Engineer: A tyrosine sits beside a nonpolar patch on our target, bacterial elongation factor P, and both helices of a 66-residue minibinder lean on it.

The target is: MATTADLEKGKIIKHNGELYTVIERAHHKPGKGVTVVRSRLKNLATGAMLEHTFKSGEIVEFPETDRKKLQYLYSDANGSYFMDMATYEQMQIPVKIMDGREKYFRESEEATVLYYENRPINIEMPIKVKLRVVEAPPAVKGDTASGNVSKEVKLETGLTVNAPMFIKEGDEIVINTEKGEYVERG

The starting binder is: SKKDIIIEITRLARALRFLARLLREVRAGRKKGVTPKEREEQIKNLESMIASVLRNMAELREKLSQ

Structure prediction before any mutation:
Amino acid sequence: MATTADLEKGKIIKHNGELYTVIERAHHKPGKGVTVVRSRLKNLATGAMLEHTFKSGEIVEFPETDRKKLQYLYSDANGSYFMDMATYEQMQIPVKIMDGREKYFRESEEATVLYYENRPINIEMPIKVKLRVVEAPPAVKGDTASGNVSKEVKLETGLTVNAPMFIKEGDEIVINTEKGEYVERG
Amino acid sequence: SKKDIIIEITRLARALRFLARLLREVRAGRKKGVTPKEREEQIKNLESMIASVLRNMAELREKLSQ
């Protein structure tokens, strides 16, 4: 019987008949009455954010989910298309589930997709990805004294990020997928 | 924008090359443990995805010319 003790960032729960992913959670310390777990939940169907406070030890429903390792192929207006490498079956992940995250994937890269009752409900993002710069504008004049100047570059997937001034077209760079930020050269 | 469309077409072209390579490998019988029926299904799936990619590329190329 699962409770708030099992409530962790990234977990999927069923709350009031709807599926949520846990974005954040925090204990409210004892000494002021009942201990609680404050949470921020994202509705997987609508994308809506919900702030909800559970009593510590409250029963929380964790639905049965399946994880499938698939390879990303391409996206269109309806969603992103992945392939099962054992069967070559195509699996569409809707736009609402992908939520712009398709721009972190090169073609043929592996991803883990979560399913509930044979429906895709979430995608597990790799922490870091390596992408090639396809457009890097010149440095803006007059801002060189600090050495901290960055510029907006466009990557092979259409993603834009801020990167150090020494980054040029053709370079591969490492991106943190959680923050959407430059980490290092690839 | 036109640059964004070009990026999308380039991504589709890469996906197409990947699928085409896989299709050649499956047709050549290089996948182990696959029955003839399973191979036929795999070919059908890959051909369907290739057709979809080509259709999307054609639509984007038309947008680019407008």

Analyst: That is target Tyr88. No binder here has been made or assayed, so structures and outcomes alike are computed. Residues we number above 66 are the target's, and the rest are the binder's.

Engineer: Each mutant builds on the incumbent, the best design so far. Rate Leu19 to Met with Asn45 to Pro for binding.

Analyst: Very harmful, the prediction says. Leu19, on the first helix, touches target Leu73 and Met83. Asn45, on the second, hydrogen-bonds to the Thr87 backbone and rests against Tyr88. The mutant has no reliable placement. Proline probably disrupts the helix, though methionine may contribute.

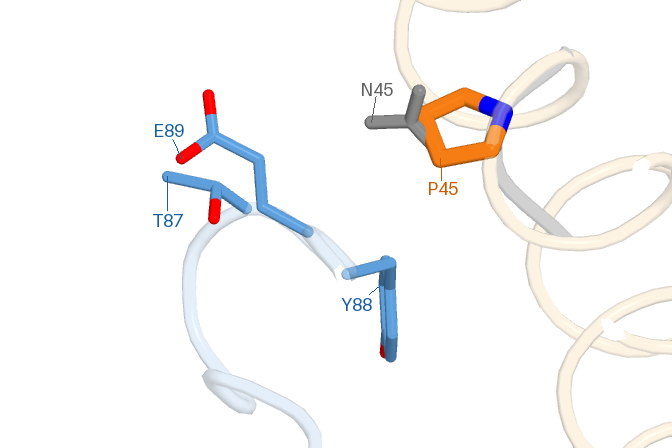
Binder Asn45 to Pro near Thr87 and Tyr88, with the old side chain gray, the new orange and target residues blue. Dashes in these pictures mark polar contacts in a single prediction; the text follows the consensus of the predictions, so the two can differ.

Engineer: I'm curious whether Arg14 to Trp with Leu22 to Trp holds the target more firmly.

Analyst: No, far less firmly, as modelled. On the first helix, Arg14 forms a salt bridge with target Glu156, while Leu22 nestles among Met83, Met85 and Tyr88. No convincing complex emerges, perhaps because one tryptophan removes a charge and the other crowds the patch.

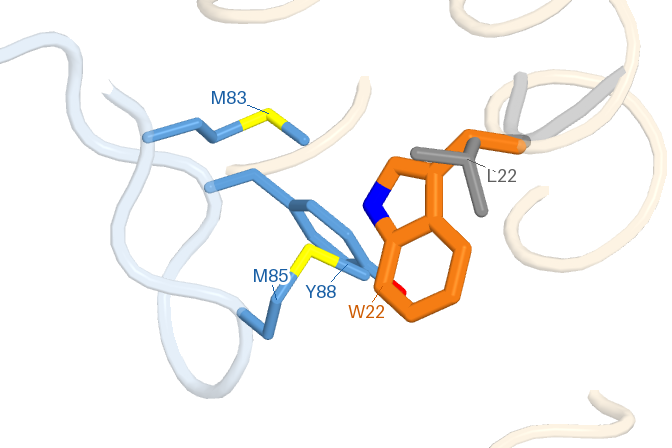
Binder Leu22 to Trp beside target Met83, Met85 and Tyr88.

Engineer: Is Arg14 to Leu with Leu19 to Gln deleterious?

Analyst: Yes, predicted to be severely so, with the docking uncertain. Leucine cannot replace the salt bridge to target Glu156, and glutamine brings a polar amide to greasy Leu73 and Met83. Either could be responsible.

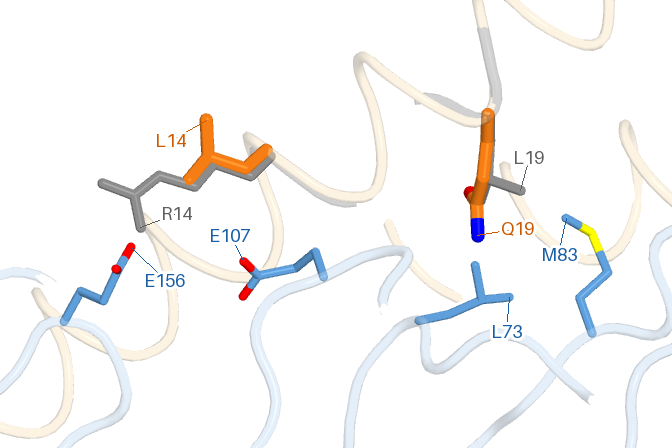
Binder Arg14 to Leu and Leu19 to Gln, with target Leu73, Met83, Glu107 and Glu156.

Engineer: Does Arg11 to Leu with Arg14 to Ile make a weaker or stronger partner?

Analyst: Much weaker, it appears from the model, which cannot place it confidently. Arg11, a turn from Arg14, pairs with target Glu107 and hydrogen-bonds to the Phe105 and Thr157 backbones. Two hydrocarbon side chains presumably leave this acidic region without partners.

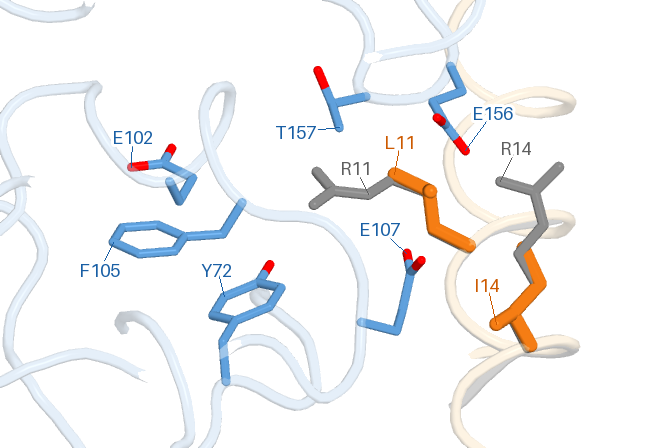
Binder Arg11 to Leu and Arg14 to Ile near target Phe105, Glu107, Glu156 and Thr157.

Engineer: If Ala15 to Leu and Gln42 to Asn were the only differences, would binding stay the same?

Analyst: No, it is predicted to increase, and this mutant becomes the incumbent. On the first helix, Ala15 only grazes target Leu73 and Glu107, whereas leucine packs against both. On the second, the shorter Asn42 gives up a hydrogen bond to the Ala86 backbone, keeps Tyr88 and adds Thr87. Elsewhere, binder Lys3 gains a salt bridge to Glu169 and Ile7 leaves Lys154. Filling the gap at 15 plausibly helps, but neither edit is seen alone.

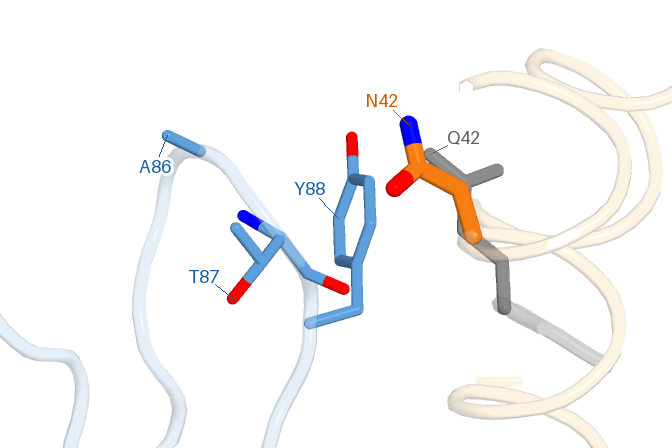
Binder Gln42 to Asn beside target Ala86, Thr87 and Tyr88.

Engineer: Rate Glu8 to Leu with Asn56 to Phe.

Analyst: Very harmful, by prediction, with no dependable binding arrangement. Glu8, on the first helix, has no lasting target contact, and Asn56, on the second, just brushes Tyr74. The contacts don't explain this loss.

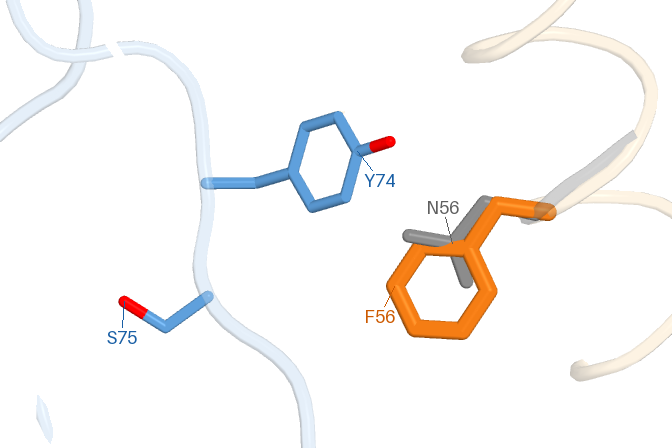
Binder Asn56 to Phe near target Tyr74 and Ser75.

Engineer: Does Met49 to Ile with Asn56 to Leu grip more firmly than the incumbent?

Analyst: No, far less firmly in the model. Met49, on the second helix, lies against target Leu73, Met83 and Gln90. The mutant sits differently, and neither new residue keeps a steady contact. Branched isoleucine might fit less well, but both mutants with a nonpolar residue at 56 suffer, so the cause is open.

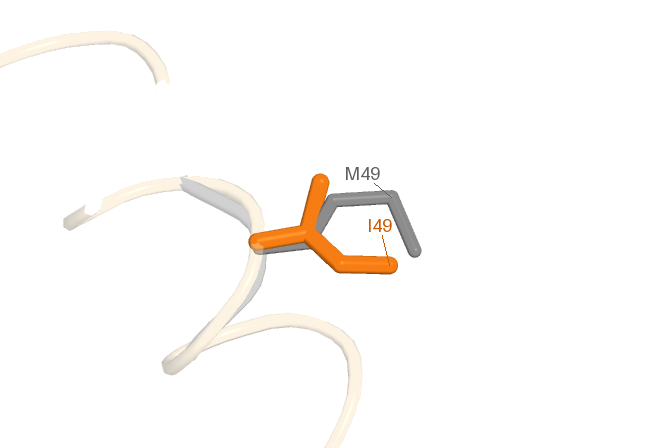
Binder Met49 to Ile, with no target residue near enough to draw.

Engineer: Is Lys31 to Glu with Met49 to Ala deleterious?

Analyst: Yes, a large loss is predicted, and no trustworthy placement. Lys31, in the binder's loop, donates hydrogen bonds to the target backbone at Met85 and Ala86, which glutamate cannot do. Alanine is also probably too short to cover methionine's patch.

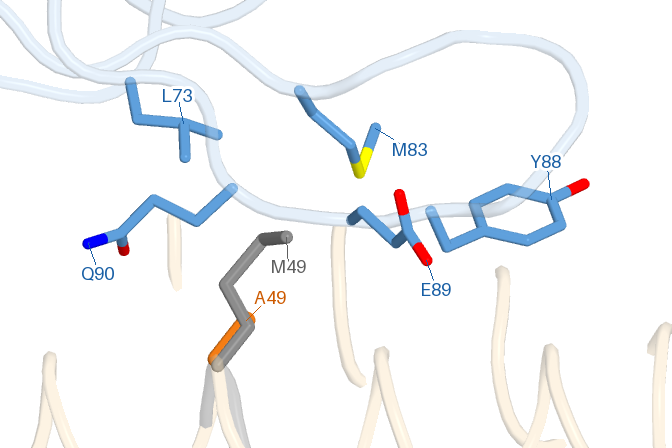
Binder Met49 to Ala facing target Leu73, Met83 and Gln90.

Engineer: Is the mutant with Arg11 to Tyr and Arg14 to Lys weaker or stronger?

Analyst: Far weaker, as computed, with its position unresolved. Arg11 bonds to the target's Phe105 backbone, and Arg14 now bridges Glu107 and Glu156. Lysine keeps the charge but lacks arginine's broad, multi-donor tip, and tyrosine has neither. Either change may matter.

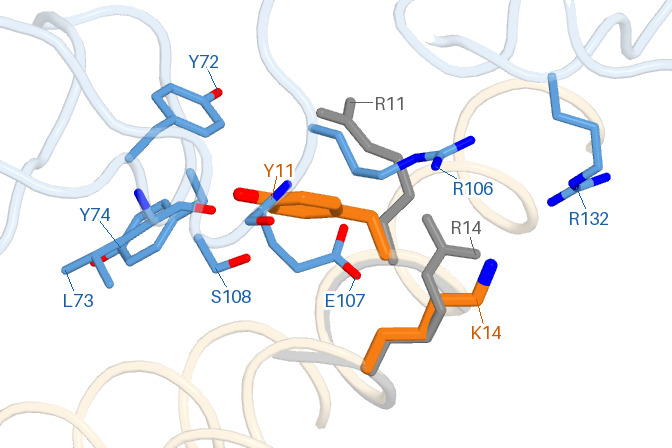
Binder Arg11 to Tyr and Arg14 to Lys near target Arg106, Glu107 and Arg132.

Engineer: With only Asp4 to Gly and Leu46 to Tyr, would binding be unchanged?

Analyst: No, it is expected to fall sharply. Asp4, early in the first helix, pairs with target Lys154, and Leu46, on the second, presses on Tyr88. The mutant finds no clear seat. Glycine loses the charge and may loosen the helix, while tyrosine may be too bulky.

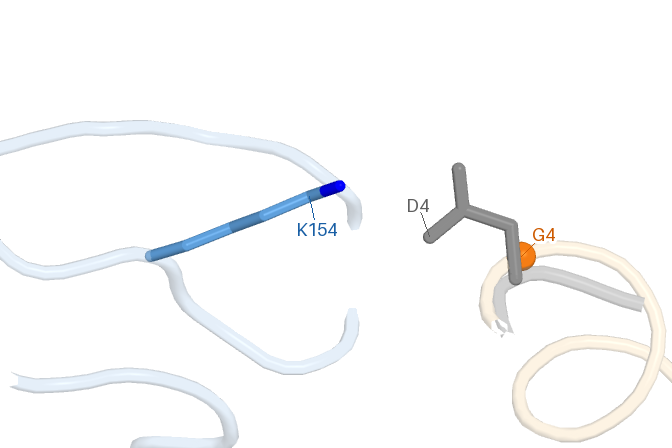
Binder Asp4 to Gly opposite target Lys154.

Engineer: Rate Phe18 to Trp with Ser52 to Gln.

Analyst: Beneficial, according to the prediction, so both edits join the incumbent. Phe18, on the first helix, touches target Met83 and Ser108. The larger tryptophan keeps both and reaches Gln71 and Met85, while binder Leu22 shifts from Met83 to Met85. Position 52, on the second helix, only skims Tyr74 either way. That suggests the broader ring drives the gain, without isolating it.

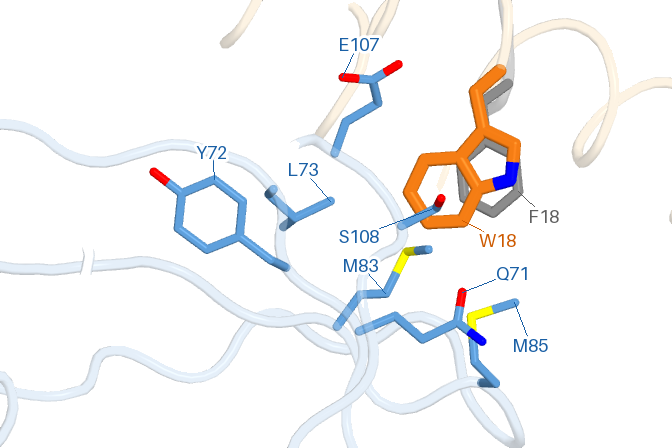
Binder Phe18 to Trp among target Gln71, Met83, Met85 and Ser108.

Engineer: I'm curious whether Asp4 to Glu with Leu46 to Phe binds more firmly.

Analyst: No, much less firmly, as modelled. The salt bridge to target Lys154 and position 46's packing on Tyr88 both disappear, and binder Leu12 loses Tyr74. Each edit keeps its chemical character while adding size, so fit seems to matter at one or both positions.

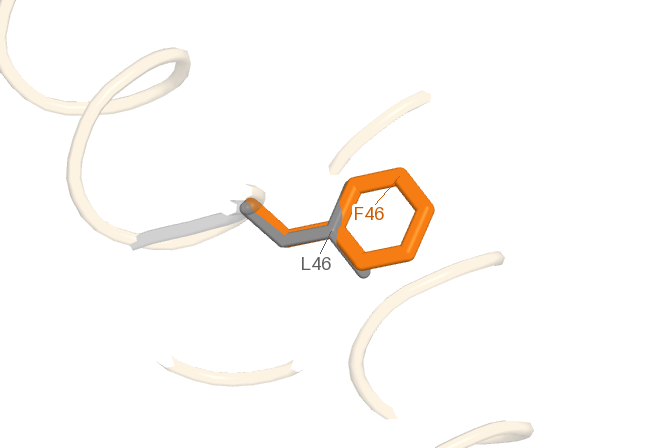
Binder Leu46 to Phe, with no target residue within drawing range.

Engineer: Is Val26 to Asn with Met49 to Ile deleterious?

Analyst: Yes, strongly, in a prediction that yields no credible complex. Val26, late in the first helix, offers target Tyr88 a nonpolar surface, which asparagine would probably replace poorly. Isoleucine also reshapes the side chain facing Leu73, Met83 and Gln90, so this mutant alone cannot assign blame.

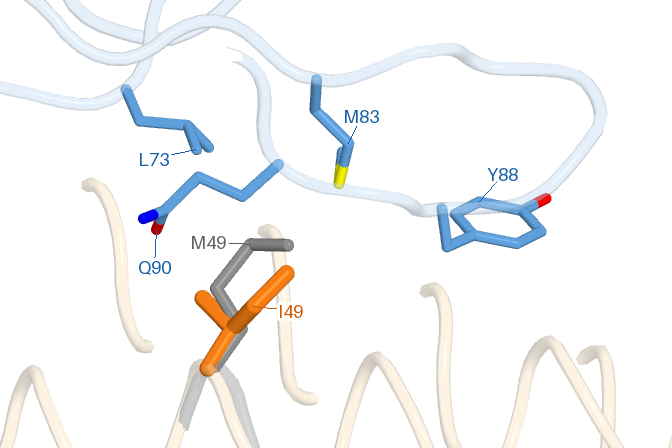
Binder Met49 to Ile near target Leu73, Met83, Tyr88 and Gln90.

Engineer: Does Lys3 to Thr with Met49 to Ile give a weaker or stronger partner?

Analyst: Apparently neither, by prediction, and the incumbent stays. Near the binder's start, threonine loses the salt bridge to target Glu135, while Arg11 gains one to Glu107. Isoleucine keeps all of methionine's partners. It can evidently be tolerated, which shifts suspicion to its earlier companions, Asn56 to Leu and Val26 to Asn.

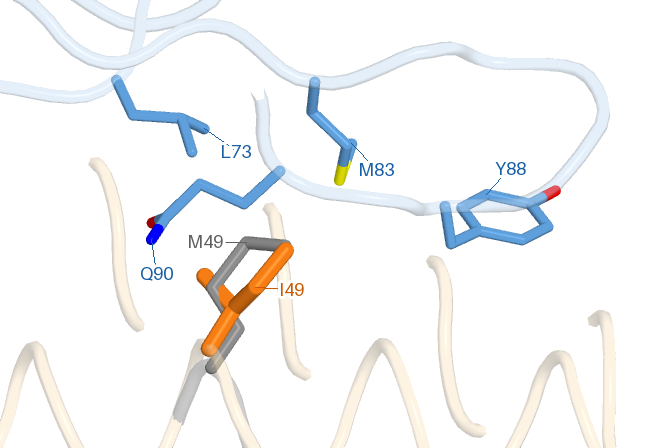
Binder Met49 to Ile alongside target Leu73, Met83 and Gln90.

Engineer: If only Ile7 to Val and Asn42 to His differed, would binding remain the same?

Analyst: Yes, about the same is expected, so neither is kept. On the first helix, the smaller valine still touches target Val134 and Glu156. Histidine retains Thr87 and Tyr88 and adds a hydrogen bond to the Ala86 backbone, with no net benefit for the pair.

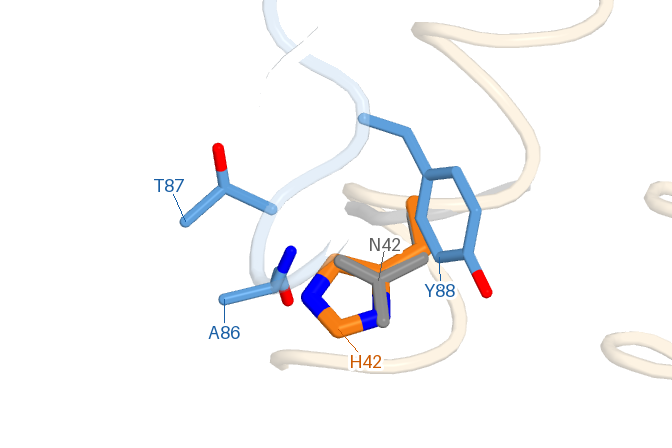
Binder Asn42 to His beside target Ala86, Thr87 and Tyr88.

Engineer: Rate Asp4 to Ala with Leu46 to Met.

Analyst: Very harmful, the model indicates. Alanine cannot pair with target Lys154, and flexible methionine does not hold Tyr88. Binder Trp18 also loses Met85, and Lys31 its bond to Ala86. Positions 4 and 46 change together each time, so their effects stay entangled.

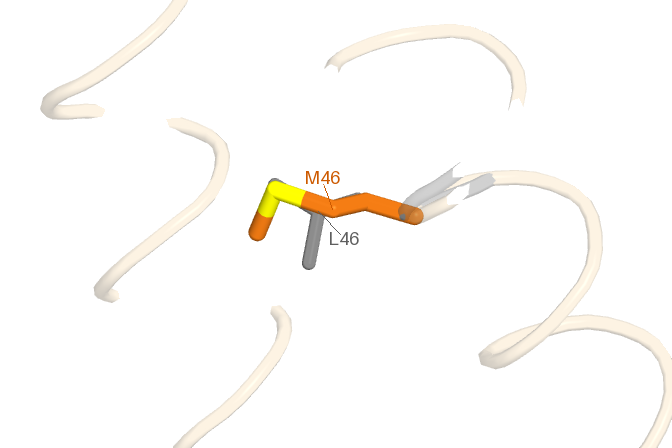
Binder Leu46 to Met, with no target residue close enough to show.

Engineer: Does Arg14 to His with Lys31 to Met leave the target more firmly bound?

Analyst: No, far less firmly, by prediction, and without a settled orientation. Histidine, shorter and mostly uncharged, is unlikely to bridge target Glu107 and Glu156. Methionine cannot supply lysine's hydrogen bonds to Met85, Ala86 and Tyr88.

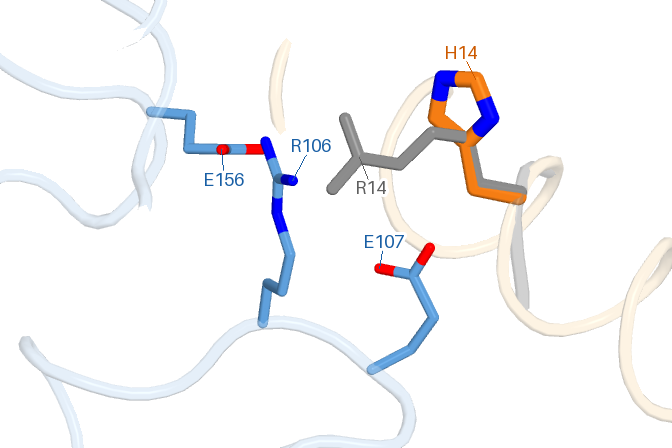
Binder Arg14 to His near target Arg106, Glu107 and Glu156.

Engineer: Is Ile7 to Val with Trp18 to Gln deleterious?

Analyst: Yes, the computed loss is large, and the docking doubtful. Valine at 7 is tolerated alongside His42, so glutamine is the likelier cause. It removes the broad ring spanning target Gln71, Met83, Met85 and Ser108.

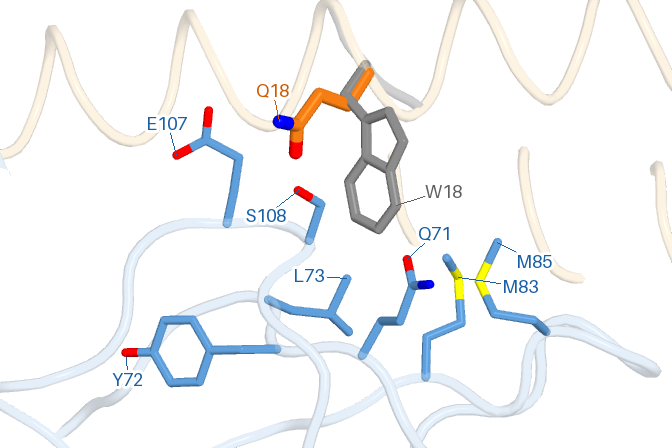
Binder Trp18 to Gln among target Gln71, Met83, Met85 and Ser108.

Engineer: Which design is best overall?

Analyst: The incumbent carrying Ala15 to Leu, Phe18 to Trp, Gln42 to Asn and Ser52 to Gln. It is predicted to bind far better than the start, with a confidently modelled interface.

Its sequence is: SKKDIIIEITRLARLLRWLARLLREVRAGRKKGVTPKEREENIKNLESMIAQVLRNMAELREKLSQ

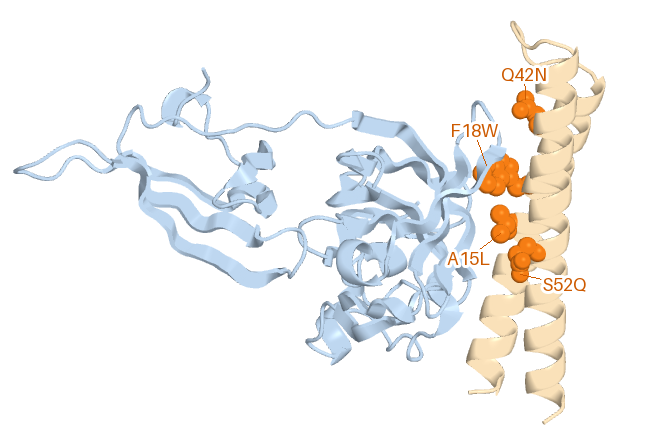
The final complex, with the target pale blue, the binder pale orange and side chains changed from the start as orange spheres.

Engineer: What does this target want from a binder?

Analyst: The predictions favor nonpolar cover over target Leu73, Met83 and Met85: leucines at 15, 19 and 22, a broad aromatic at 18, and methionine or possibly isoleucine at 49. Around Tyr88, they favor compact Val26 and Leu46, with Asn42 alongside and Lys31 and Asn45 bonding to nearby backbone. Arginines at 11 and 14 suit the region around Glu107 and Glu156, and Asp4 suits Lys154. Positions 3, 7 and 42 allow some variation.

Because the edits come in pairs, single-position advice is inference. Still, the predictions argue against replacing those arginines, Lys31, Asp4 or Leu46, putting polar residues at 18, 19 or 26, crowding 22, making 56 nonpolar, or placing proline within a helix.